# Editing an antibody Fv against ribose 5-phosphate isomerase B

The target was a clostridial ribose 5-phosphate isomerase B, an enzyme that interconverts ribose 5-phosphate and ribulose 5-phosphate. The site comprised a loop and the following helix near the end of the chain.

Target sequence: MKIGFGNDHAARGEIRAELMEHLKSRGHEVVDFGYAGEGAADYPVYARKVAHAVLSGEVECGILVCGTGIGMSIAANKVHGIRCAVCPDAYSAEKAREHNNANMIAIGARVVGPESLKVIMDSYLGATYNPKYDHRIAQIAEIEQAGE

Starting Fv: VH: EVKLHQSGAELVNPGASVKISCKAPGYNLAVPGIEWVKQRPGHGLEWIGEINLKNGKTNYNEKFKDKATFTADTSSNTAYMQLSSLTSDDSAVYYCAKEAIVYWGQGTTVTVSS VL: DIELTQSPSSMYASLGERVTITCKASQDVDDAINWFQQKPGKSPKTLIYHADTLLDGVPSRFSGSGSGQDYSLIISSLEFEDMGIYYCLQMDKNTATFGGGTKLELK

Here is the predicted structure of the unmutated complex.
């Protein structure tokens, strides 16, 4: 798959490199939206970049990595058309695609170690959406379009 | 509520083709799938397949892969099903459906005359 | 292919009676069962989504239950307008199949 990768300072340096290399080793193409710097980062900037890349079709899905996954997920979900799931474990990651058709996930580098992050990413990417849930997905989109 | 509007009834000759339209005036591309279903007395309901209105990807029931061809016009939010080489066995009511077959079109009756 | 067996194929019931229609799948369908009603000459109307979820505008006398391979549609108190044919369908992953239908008639 062609994957948009975004992170904040909690996943900088070796951890972001290790995660992106893992995705490439599984045969994925990775588009790196940052943050590649050394200081603190404004995580909504990077969540937004990946979200727009997903919507434009530049990438097929997005993976966000921060301390807990929570902040970047909140920010991404403000972009219309994005369904970003916080995935603390492999089961949640699988269901995020299978049941909820998440087009982005967010994972926490301070919540689990690098090997668990890899398993979570693989579980999401290996899952297939089940269209039996289309009626519920449509209702999520209706909330968004209503501008509530 | 999604309202699906299908094209009108067709009376056609054996061996001909017919093209049925299904317009989804709702614009919810989060769920771009359109299903096609055949209903004939004595044969129940049969799923023909589906098309994704966003990317044109199709999935056919193997039974119908040589009978039905799906196309889409994303700009008008309209799906099409063409039935080819018509026989009396193709005489049926054809429905389109959406959102995991929750919302149904009004149906299109196809009658293949002798 | 997943087969759905509906029971009964037809039945008579009185106004106010509790009616139960069953749908048995040939394998576990993980609640991917919809129920719909069809009146003569009309298009289908979905009543129940995903085994037990009542659609908006469907009277509360309708309910669905079941899991795995065994599912039921229940009408708690039959009304005159409930005459018609009831179908189950499954849509799990990439295919859909339909039950044979249950014709419900008033005594």
């Amino acid at each position: 798959m062609k994957i948009g990768f975004g992170n904040d300072h909690a996943a900088r340096g070796e951890i972001r490199a290790e995660l992106m290399e893992h995705l490439k080793s599984r045969g994925h193409e990775v588009v790196d939206f940052g943050y590649a710097g050394e200081g603190a980062a404004d995580y909504p900037v990077y969540a937004r970049k990946v979200a727009h890349a997903v919507l434009s079709g530049e990438v097929e899905c997005g993976i966000l990595v921060c301390g807990t996954g929570i902040g970047m997920s909140i920010a991404a979900n403000k972009v219309h058309g994005i369904r970003c799931a916080v995935c603390p474990d492999a089961y949640s990651a699988e269901k995020a695609r299978e049941h909820n058709n998440a087009n982005m996930i967010a994972i926490g580098a301070r919540v689990v170690g690098p090997e668990s992050l890899k398993v979570i990413m693989d579980s999401y990417l290996g899952a297939t959406y089940n269209p039996k849930y289309d009626h519920r997905i449509a209702q999520i989109a209706e909330i968004e379009q209503a501008g509530e | 509520e999604v309202k699906l509007h299908q094209s009108g009834a067709e009376l056609v000759n054996p061996g001909a083709s017919v093209k049925i339209s299904c317009k989804a005036p709702g614009y919810n591309l989060a769920v771009p799938g359109i299903e096609w279903v055949k209903q004939r007395p004595g044969h129940g309901l049969e799923w023909i397949g589906e098309i994704n209105l966003k990317n044109g990807k199709t999935n056919y029931n193997e039974k119908f892969k040589d009978k039905a061809t799906f196309t889409a016009d994303t700009s008008s939010n309209t799906a099409y099903m063409q039935l080819s080489s018509l026989t009396s066995d193709d005489s049926a009511v054809y429905y389109c459906a959406k959102e995991a077959i929750v919302y149904w079109g009004q149906g299109t009756t196809v009658t293949v005359s002798s | 292919d997943i087969e759905l067996t509906q029971s009964p194929s037809s039945m008579y019931a009185s106004l106010g009676e509790r009616v139960t229609i069953t749908c048995k799948a040939s394998q576990d369908v993980d609640d991917a069962i919809n129920w719909f009603q069809q009146k003569p000459g009309k298009s289908p109307k979905t009543l129940i989504y995903h085994a037990d979820t009542l659609l908006d505008g469907v009277p509360s006398r309708f309910s669905g239950s079941g899991s795995g391979q065994d599912y039921s549609l229940i009408i708690s108190s039959l009304e005159f307008e409930d005459m018609g044919i009831y179908y189950c369908l499954q849509m799990d992953k990439n295919t859909a199949t339909f039950g044979g239908g249950t014709k419900l008639e008033l005594k």

Nothing here was measured: both the structures and the effects of the edits were computed predictions. Numbering runs sequentially along each chain. Binder residues are marked heavy or light, and all others belong to the target.

At the start, light Asp30 and light Asp92 formed salt bridges with Lys132. Heavy Glu99, heavy Val102, heavy Tyr103 and light Tyr49 gathered around His135, while heavy Val31 lay against the helix. Each round edited the best design so far, called the reference, and was judged against it.

## Round 1: light M91H

The light M91H variant was predicted to keep its affinity. Methionine and histidine at this CDR-L3 position both only grazed Asn130 and Lys132. Some contacts elsewhere disappeared at no evident cost, including the hydrogen bond from light Tyr49 to the Lys132 backbone. The starting design remained the reference.

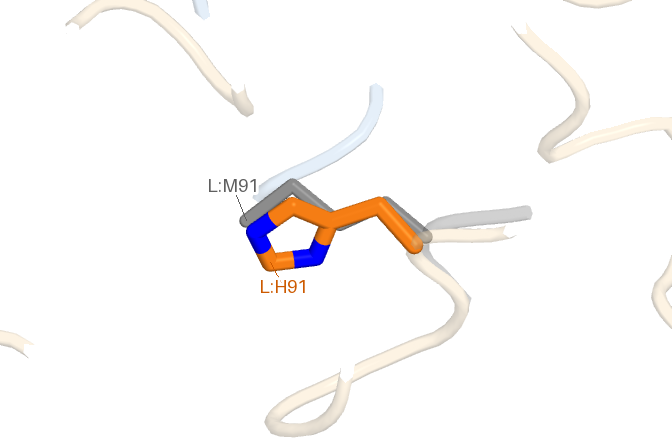
Light M91H, with the old side chain gray and the new one orange; target residues, blue in other close-ups, are too distant to be drawn. Only one of the repeated predictions is pictured each time, with dashes for its possible hydrogen bonds; the text counts only contacts that most of the models share.

## Round 2: light H50E and light D92T

The computed outcome of light H50E with light D92T was a loss of engagement. Light His50 in CDR-L2 had touched Lys132, Tyr133 and Arg136, while light Asp92 in CDR-L3 hydrogen-bonded to Asn130 and paired with Lys132. The variant could not be placed reliably, so its contacts offered no explanation and neither edit could be singled out. Both were dropped.

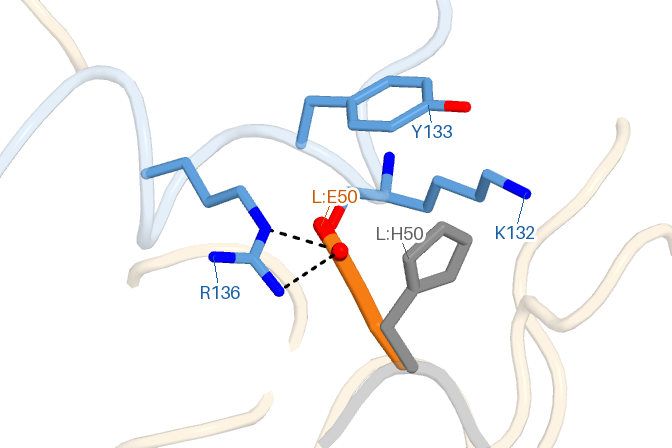
Light H50E with target Lys132, Tyr133 and Arg136.

## Round 3: heavy G33R

Heavy G33R came next, and it enhanced predicted binding. The CDR-H1 glycine had made no consistent contact, whereas arginine reached Pro131, probably adding useful contact surface with its long side chain. The gain came even though light Asp92 lost its salt bridge to Lys132. This design became the reference.

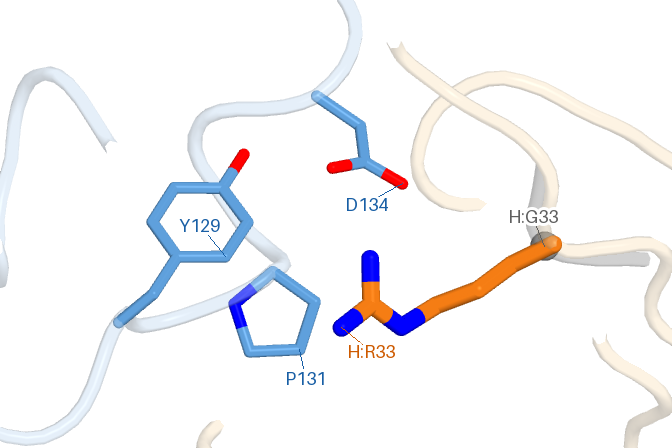
Heavy G33R with target Tyr129, Pro131 and Asp134.

## Round 4: heavy Y103F and light H50R

The variant with heavy Y103F and light H50R roughly kept its modelled affinity. In CDR-H3, phenylalanine rested against His135 as tyrosine had, suggesting that the hydroxyl mattered little. Light Arg50 still touched Tyr133 but brought positive charge near Lys132 and Arg136, and light Asp30 lost its backbone hydrogen bond to Lys132. Neither edit was kept.

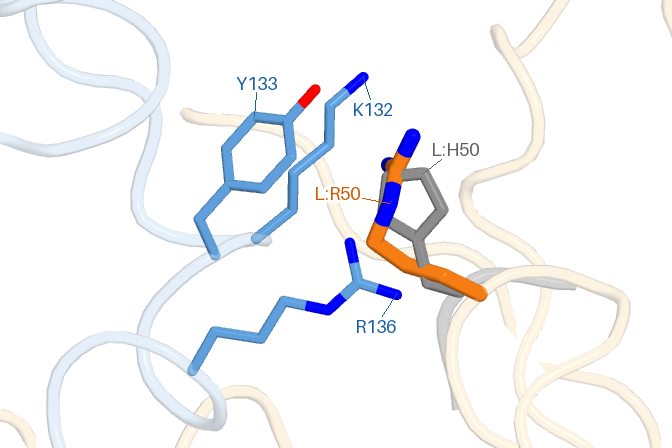
Light H50R with target Lys132, Tyr133 and Arg136.

## Round 5: heavy V31L

For heavy V31L, the predicted outcome was a large loss of engagement. This CDR-H1 valine had nestled against Asp134, Ile137 and Ala138. Leucine reaches farther and branches differently, so it may not have fitted against the helix, though no trustworthy arrangement of the complex emerged to confirm that. Valine stayed.

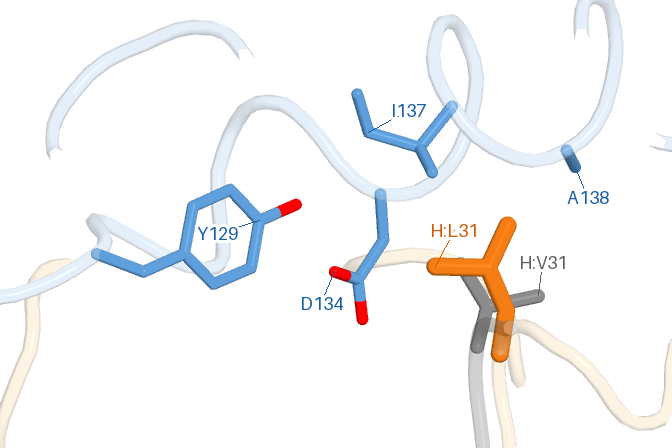
Heavy V31L with target Tyr129, Asp134, Ile137 and Ala138.

## Round 6: heavy E99N and light H50K

Heavy E99N and light H50K were examined together, and computed binding was essentially unaffected. In CDR-H3, asparagine still touched His135 but gave up the glutamate's hydrogen bond to it and its contact with Ala138. It also removed a negative charge near Glu142. Light Lys50 lay against Lys132 and Tyr133, close to the like charges of Lys132 and Arg136, while light Asp92 regained its salt bridge. Gains and losses may have cancelled, and the reference stood.

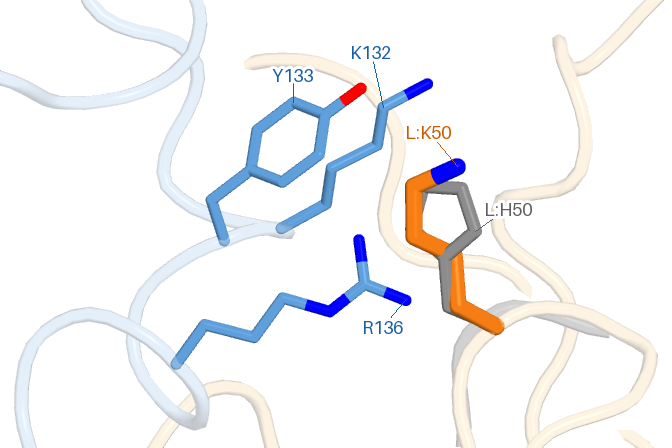
Light H50K with target Lys132, Tyr133 and Arg136.

## Round 7: heavy R33V

The heavy R33V variant lost predicted affinity. Valine gave up the arginine's contact with Pro131 and only brushed Asp134, presumably for lack of reach. A new contact between heavy Tyr27 and Gln145 did not make up the difference, and arginine was retained.

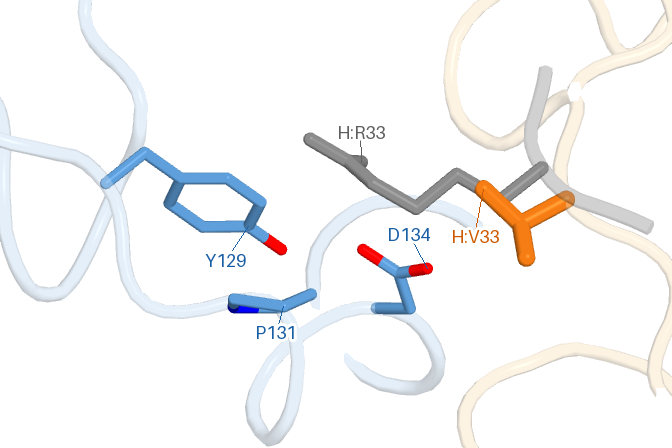
Heavy R33V with target Tyr129, Pro131 and Asp134.

## Round 8: heavy R33W

The modelled result of heavy R33W was weaker engagement. Despite its size, tryptophan made only glancing contact with Pro131 and Asp134. A rigid ring apparently could not follow the path of the flexible arginine, and the edit was discarded.

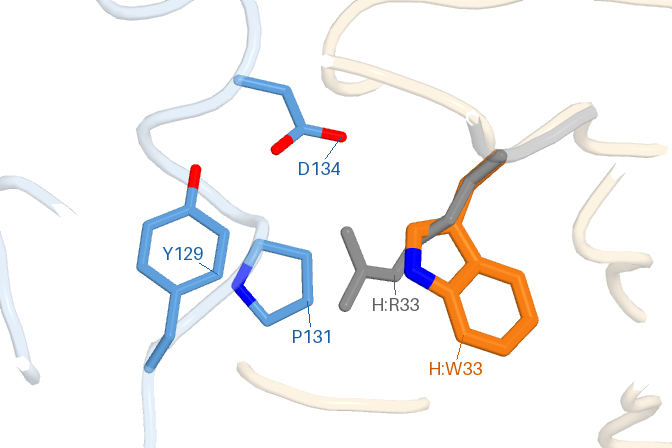
Heavy R33W with target Tyr129, Pro131 and Asp134.

## Round 9: heavy R33K and light M91I

This round paired heavy R33K with light M91I, and predicted binding was diminished. Lysine merely skimmed Pro131 and Asp134, light Ile91 stayed as peripheral as the methionine, and light Tyr49 lost its hydrogen bond. Positive charge alone may not replace arginine, although the second edit clouded that reading. Neither was carried forward.

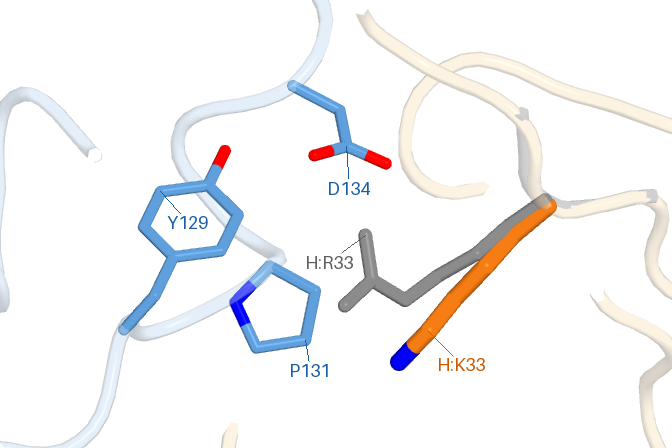
Heavy R33K with target Tyr129, Pro131 and Asp134.

## Round 10: heavy Y103T

The heavy Y103T variant held about the same computed affinity. The tyrosine had leaned on His135, whereas threonine found no lasting contact. The ring seemed dispensable, perhaps because other binder residues also surrounded His135. The reference was unchanged.

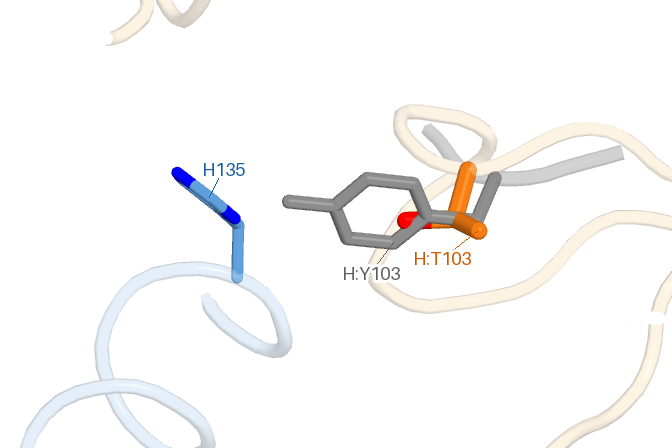
Heavy Y103T with target His135.

## Round 11: light D30Q

The predicted outcome of light D30Q was no real change in engagement. Glutamine in CDR-L1 lost the salt bridge to Lys132 but preserved the backbone hydrogen bond to it, suggesting that this position did not need a charge. Aspartate stayed in the reference.

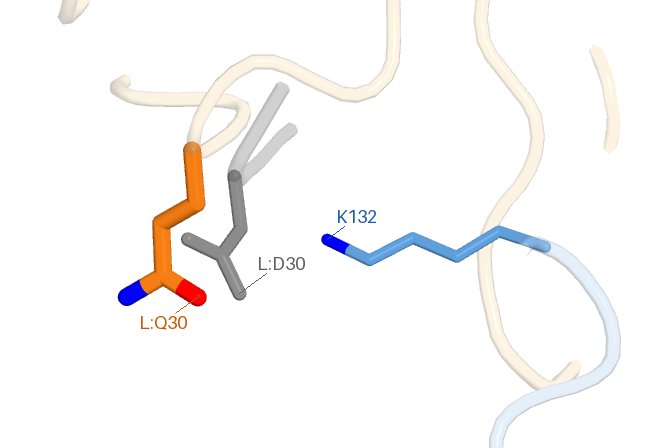
Light D30Q with target Lys132.

## Round 12: light Y49M

Light Y49M was tried next, and it diminished modelled binding. This framework tyrosine had hydrogen-bonded to the Lys132 backbone and lain against His135 and Arg136, while methionine kept only the His135 contact. Those same contacts had lapsed harmlessly in round 1, so the shape of the aromatic ring may have mattered as well. The edit was dropped.

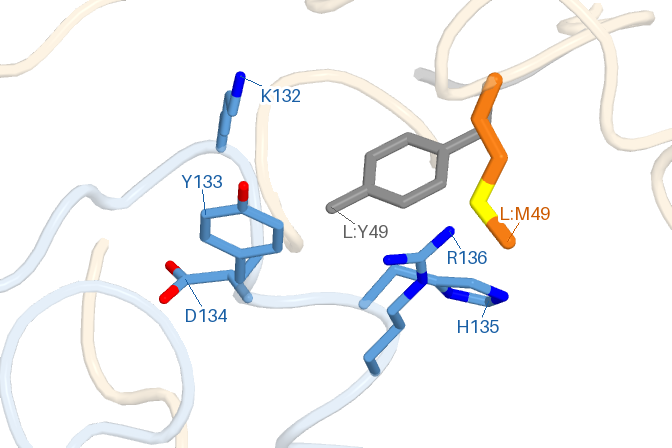
Light Y49M with target Lys132, Tyr133, Asp134, His135 and Arg136.

## Round 13: heavy V31I

The heavy V31I variant was predicted to lose affinity. Isoleucine touched Asp134, Ile137 and Ala138 just as valine had, but light Tyr49 lost its hydrogen bond. Taken with the leucine result, this suggested a tight fit in which even one extra carbon could shift the Fv on the helix. Valine was retained.

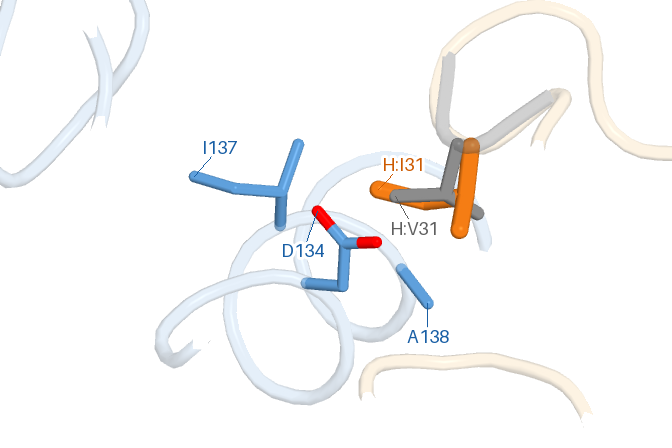
Heavy V31I with target Asp134, Ile137 and Ala138.

## Round 14: heavy A100G and light L55W

For heavy A100G with light L55W, the computed outcome was poorer engagement. Glycine in CDR-H3 lost the alanine's contact with Lys132 and only grazed Pro131 and Asp134. Tryptophan in CDR-L2 touched His135 as leucine had. Light His50 gained hydrogen bonds to Arg136 and the Lys132 backbone, but light Tyr49 lost its own and heavy Tyr103 left His135. Either the missing methyl group or the added bulk could have been responsible, and both edits were discarded.

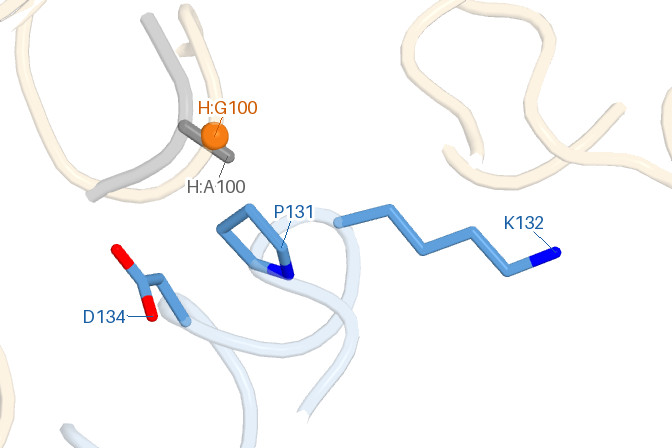
Heavy A100G with target Pro131, Lys132 and Asp134.

## Round 15: light N94G

This round examined light N94G, which enhanced predicted binding. The asparagine had no stable contact and glycine only brushed Asn130 and Pro131, but nearby light Asp92 recovered its salt bridge with Lys132. Glycine's small size and backbone freedom may have let CDR-L3 settle more favorably. The variant became the reference.

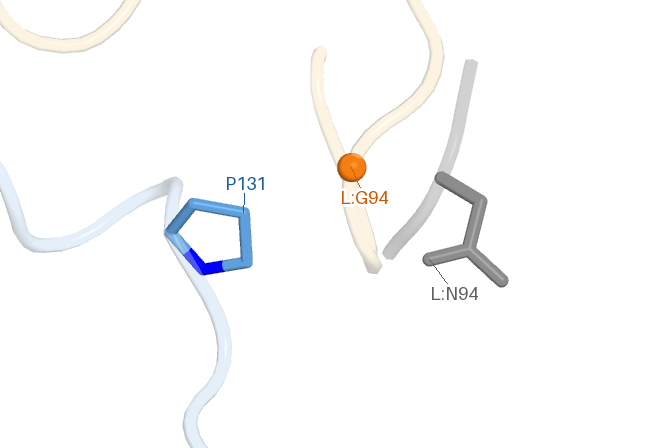
Light N94G with target Pro131.

## Round 16: heavy I101F and light T53D

The variant carrying heavy I101F and light T53D gained modelled affinity. Light Thr53 in CDR-L2 was by now scarcely touching Arg136, whereas aspartate formed a salt bridge with it. Light Met91 also came to rest against Lys132. Neither residue at heavy position 101 in CDR-H3 held a target contact. The new charge pair was the simplest explanation, but an indirect effect of phenylalanine could not be excluded. Both edits entered the reference.

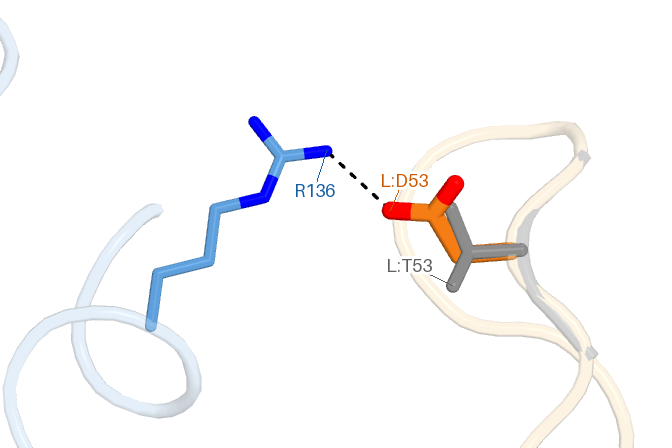
Light T53D with target Arg136.

## Round 17: light D30L

The predicted outcome of light D30L was a loss of engagement. Leucine gave up both the salt bridge and the backbone hydrogen bond to Lys132. Elsewhere, light Met91 slipped from Lys132 and heavy Arg33 from Tyr129. Since glutamine had been tolerated in an earlier reference, the position probably needed a polar residue compatible with that backbone bond. The edit was rejected.

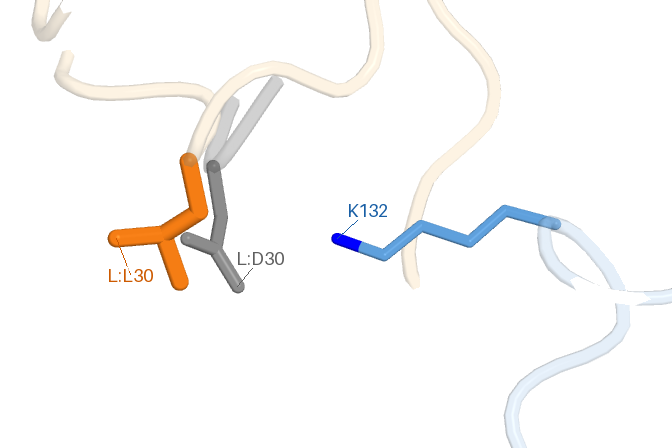
Light D30L with target Lys132.

## The design with heavy G33R and I101F, light T53D and N94G

The best design came from round 16. It was predicted to bind far better than the start, and its interface was modelled with confidence. Heavy Arg33 now lay against Tyr129 and Pro131 and formed a salt bridge with Asp134, while the backbone of light Lys93 hydrogen-bonded to Asn130.

Final Fv: VH: EVKLHQSGAELVNPGASVKISCKAPGYNLAVPRIEWVKQRPGHGLEWIGEINLKNGKTNYNEKFKDKATFTADTSSNTAYMQLSSLTSDDSAVYYCAKEAFVYWGQGTTVTVSS VL: DIELTQSPSSMYASLGERVTITCKASQDVDDAINWFQQKPGKSPKTLIYHADDLLDGVPSRFSGSGSGQDYSLIISSLEFEDMGIYYCLQMDKGTATFGGGTKLELK

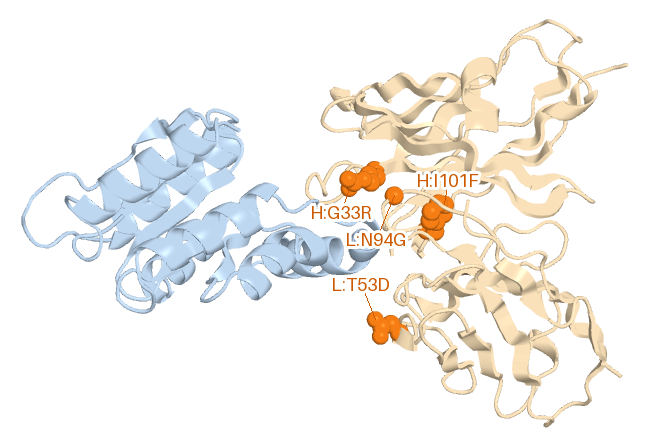
The final complex, with the target pale blue, the binder pale orange and the side chains that differ from the start as orange spheres.

## What the target wanted from a binder

On the heavy chain, the predictions favored a compact valine at position 31 against the helix, and an arginine at 33 reaching Tyr129, Pro131 and Asp134. CDR-H3 covered His135, though the ring at heavy 103 was expendable.

On the light chain, they favored polar and acidic partners for the target's basic residues: aspartate or glutamine at 30 and aspartate at 92 around Lys132, and probably aspartate at 53 opposite Arg136. Tyrosine was preferred at light 49 beside His135, as was glycine at light 94, despite its minimal contact.

The predictions argued against enlarging heavy Val31, replacing heavy Arg33, exchanging light Tyr49 for methionine, or putting a hydrophobic leucine at light 30. Positive charge at light 50, tested only alongside other edits, brought no predicted benefit.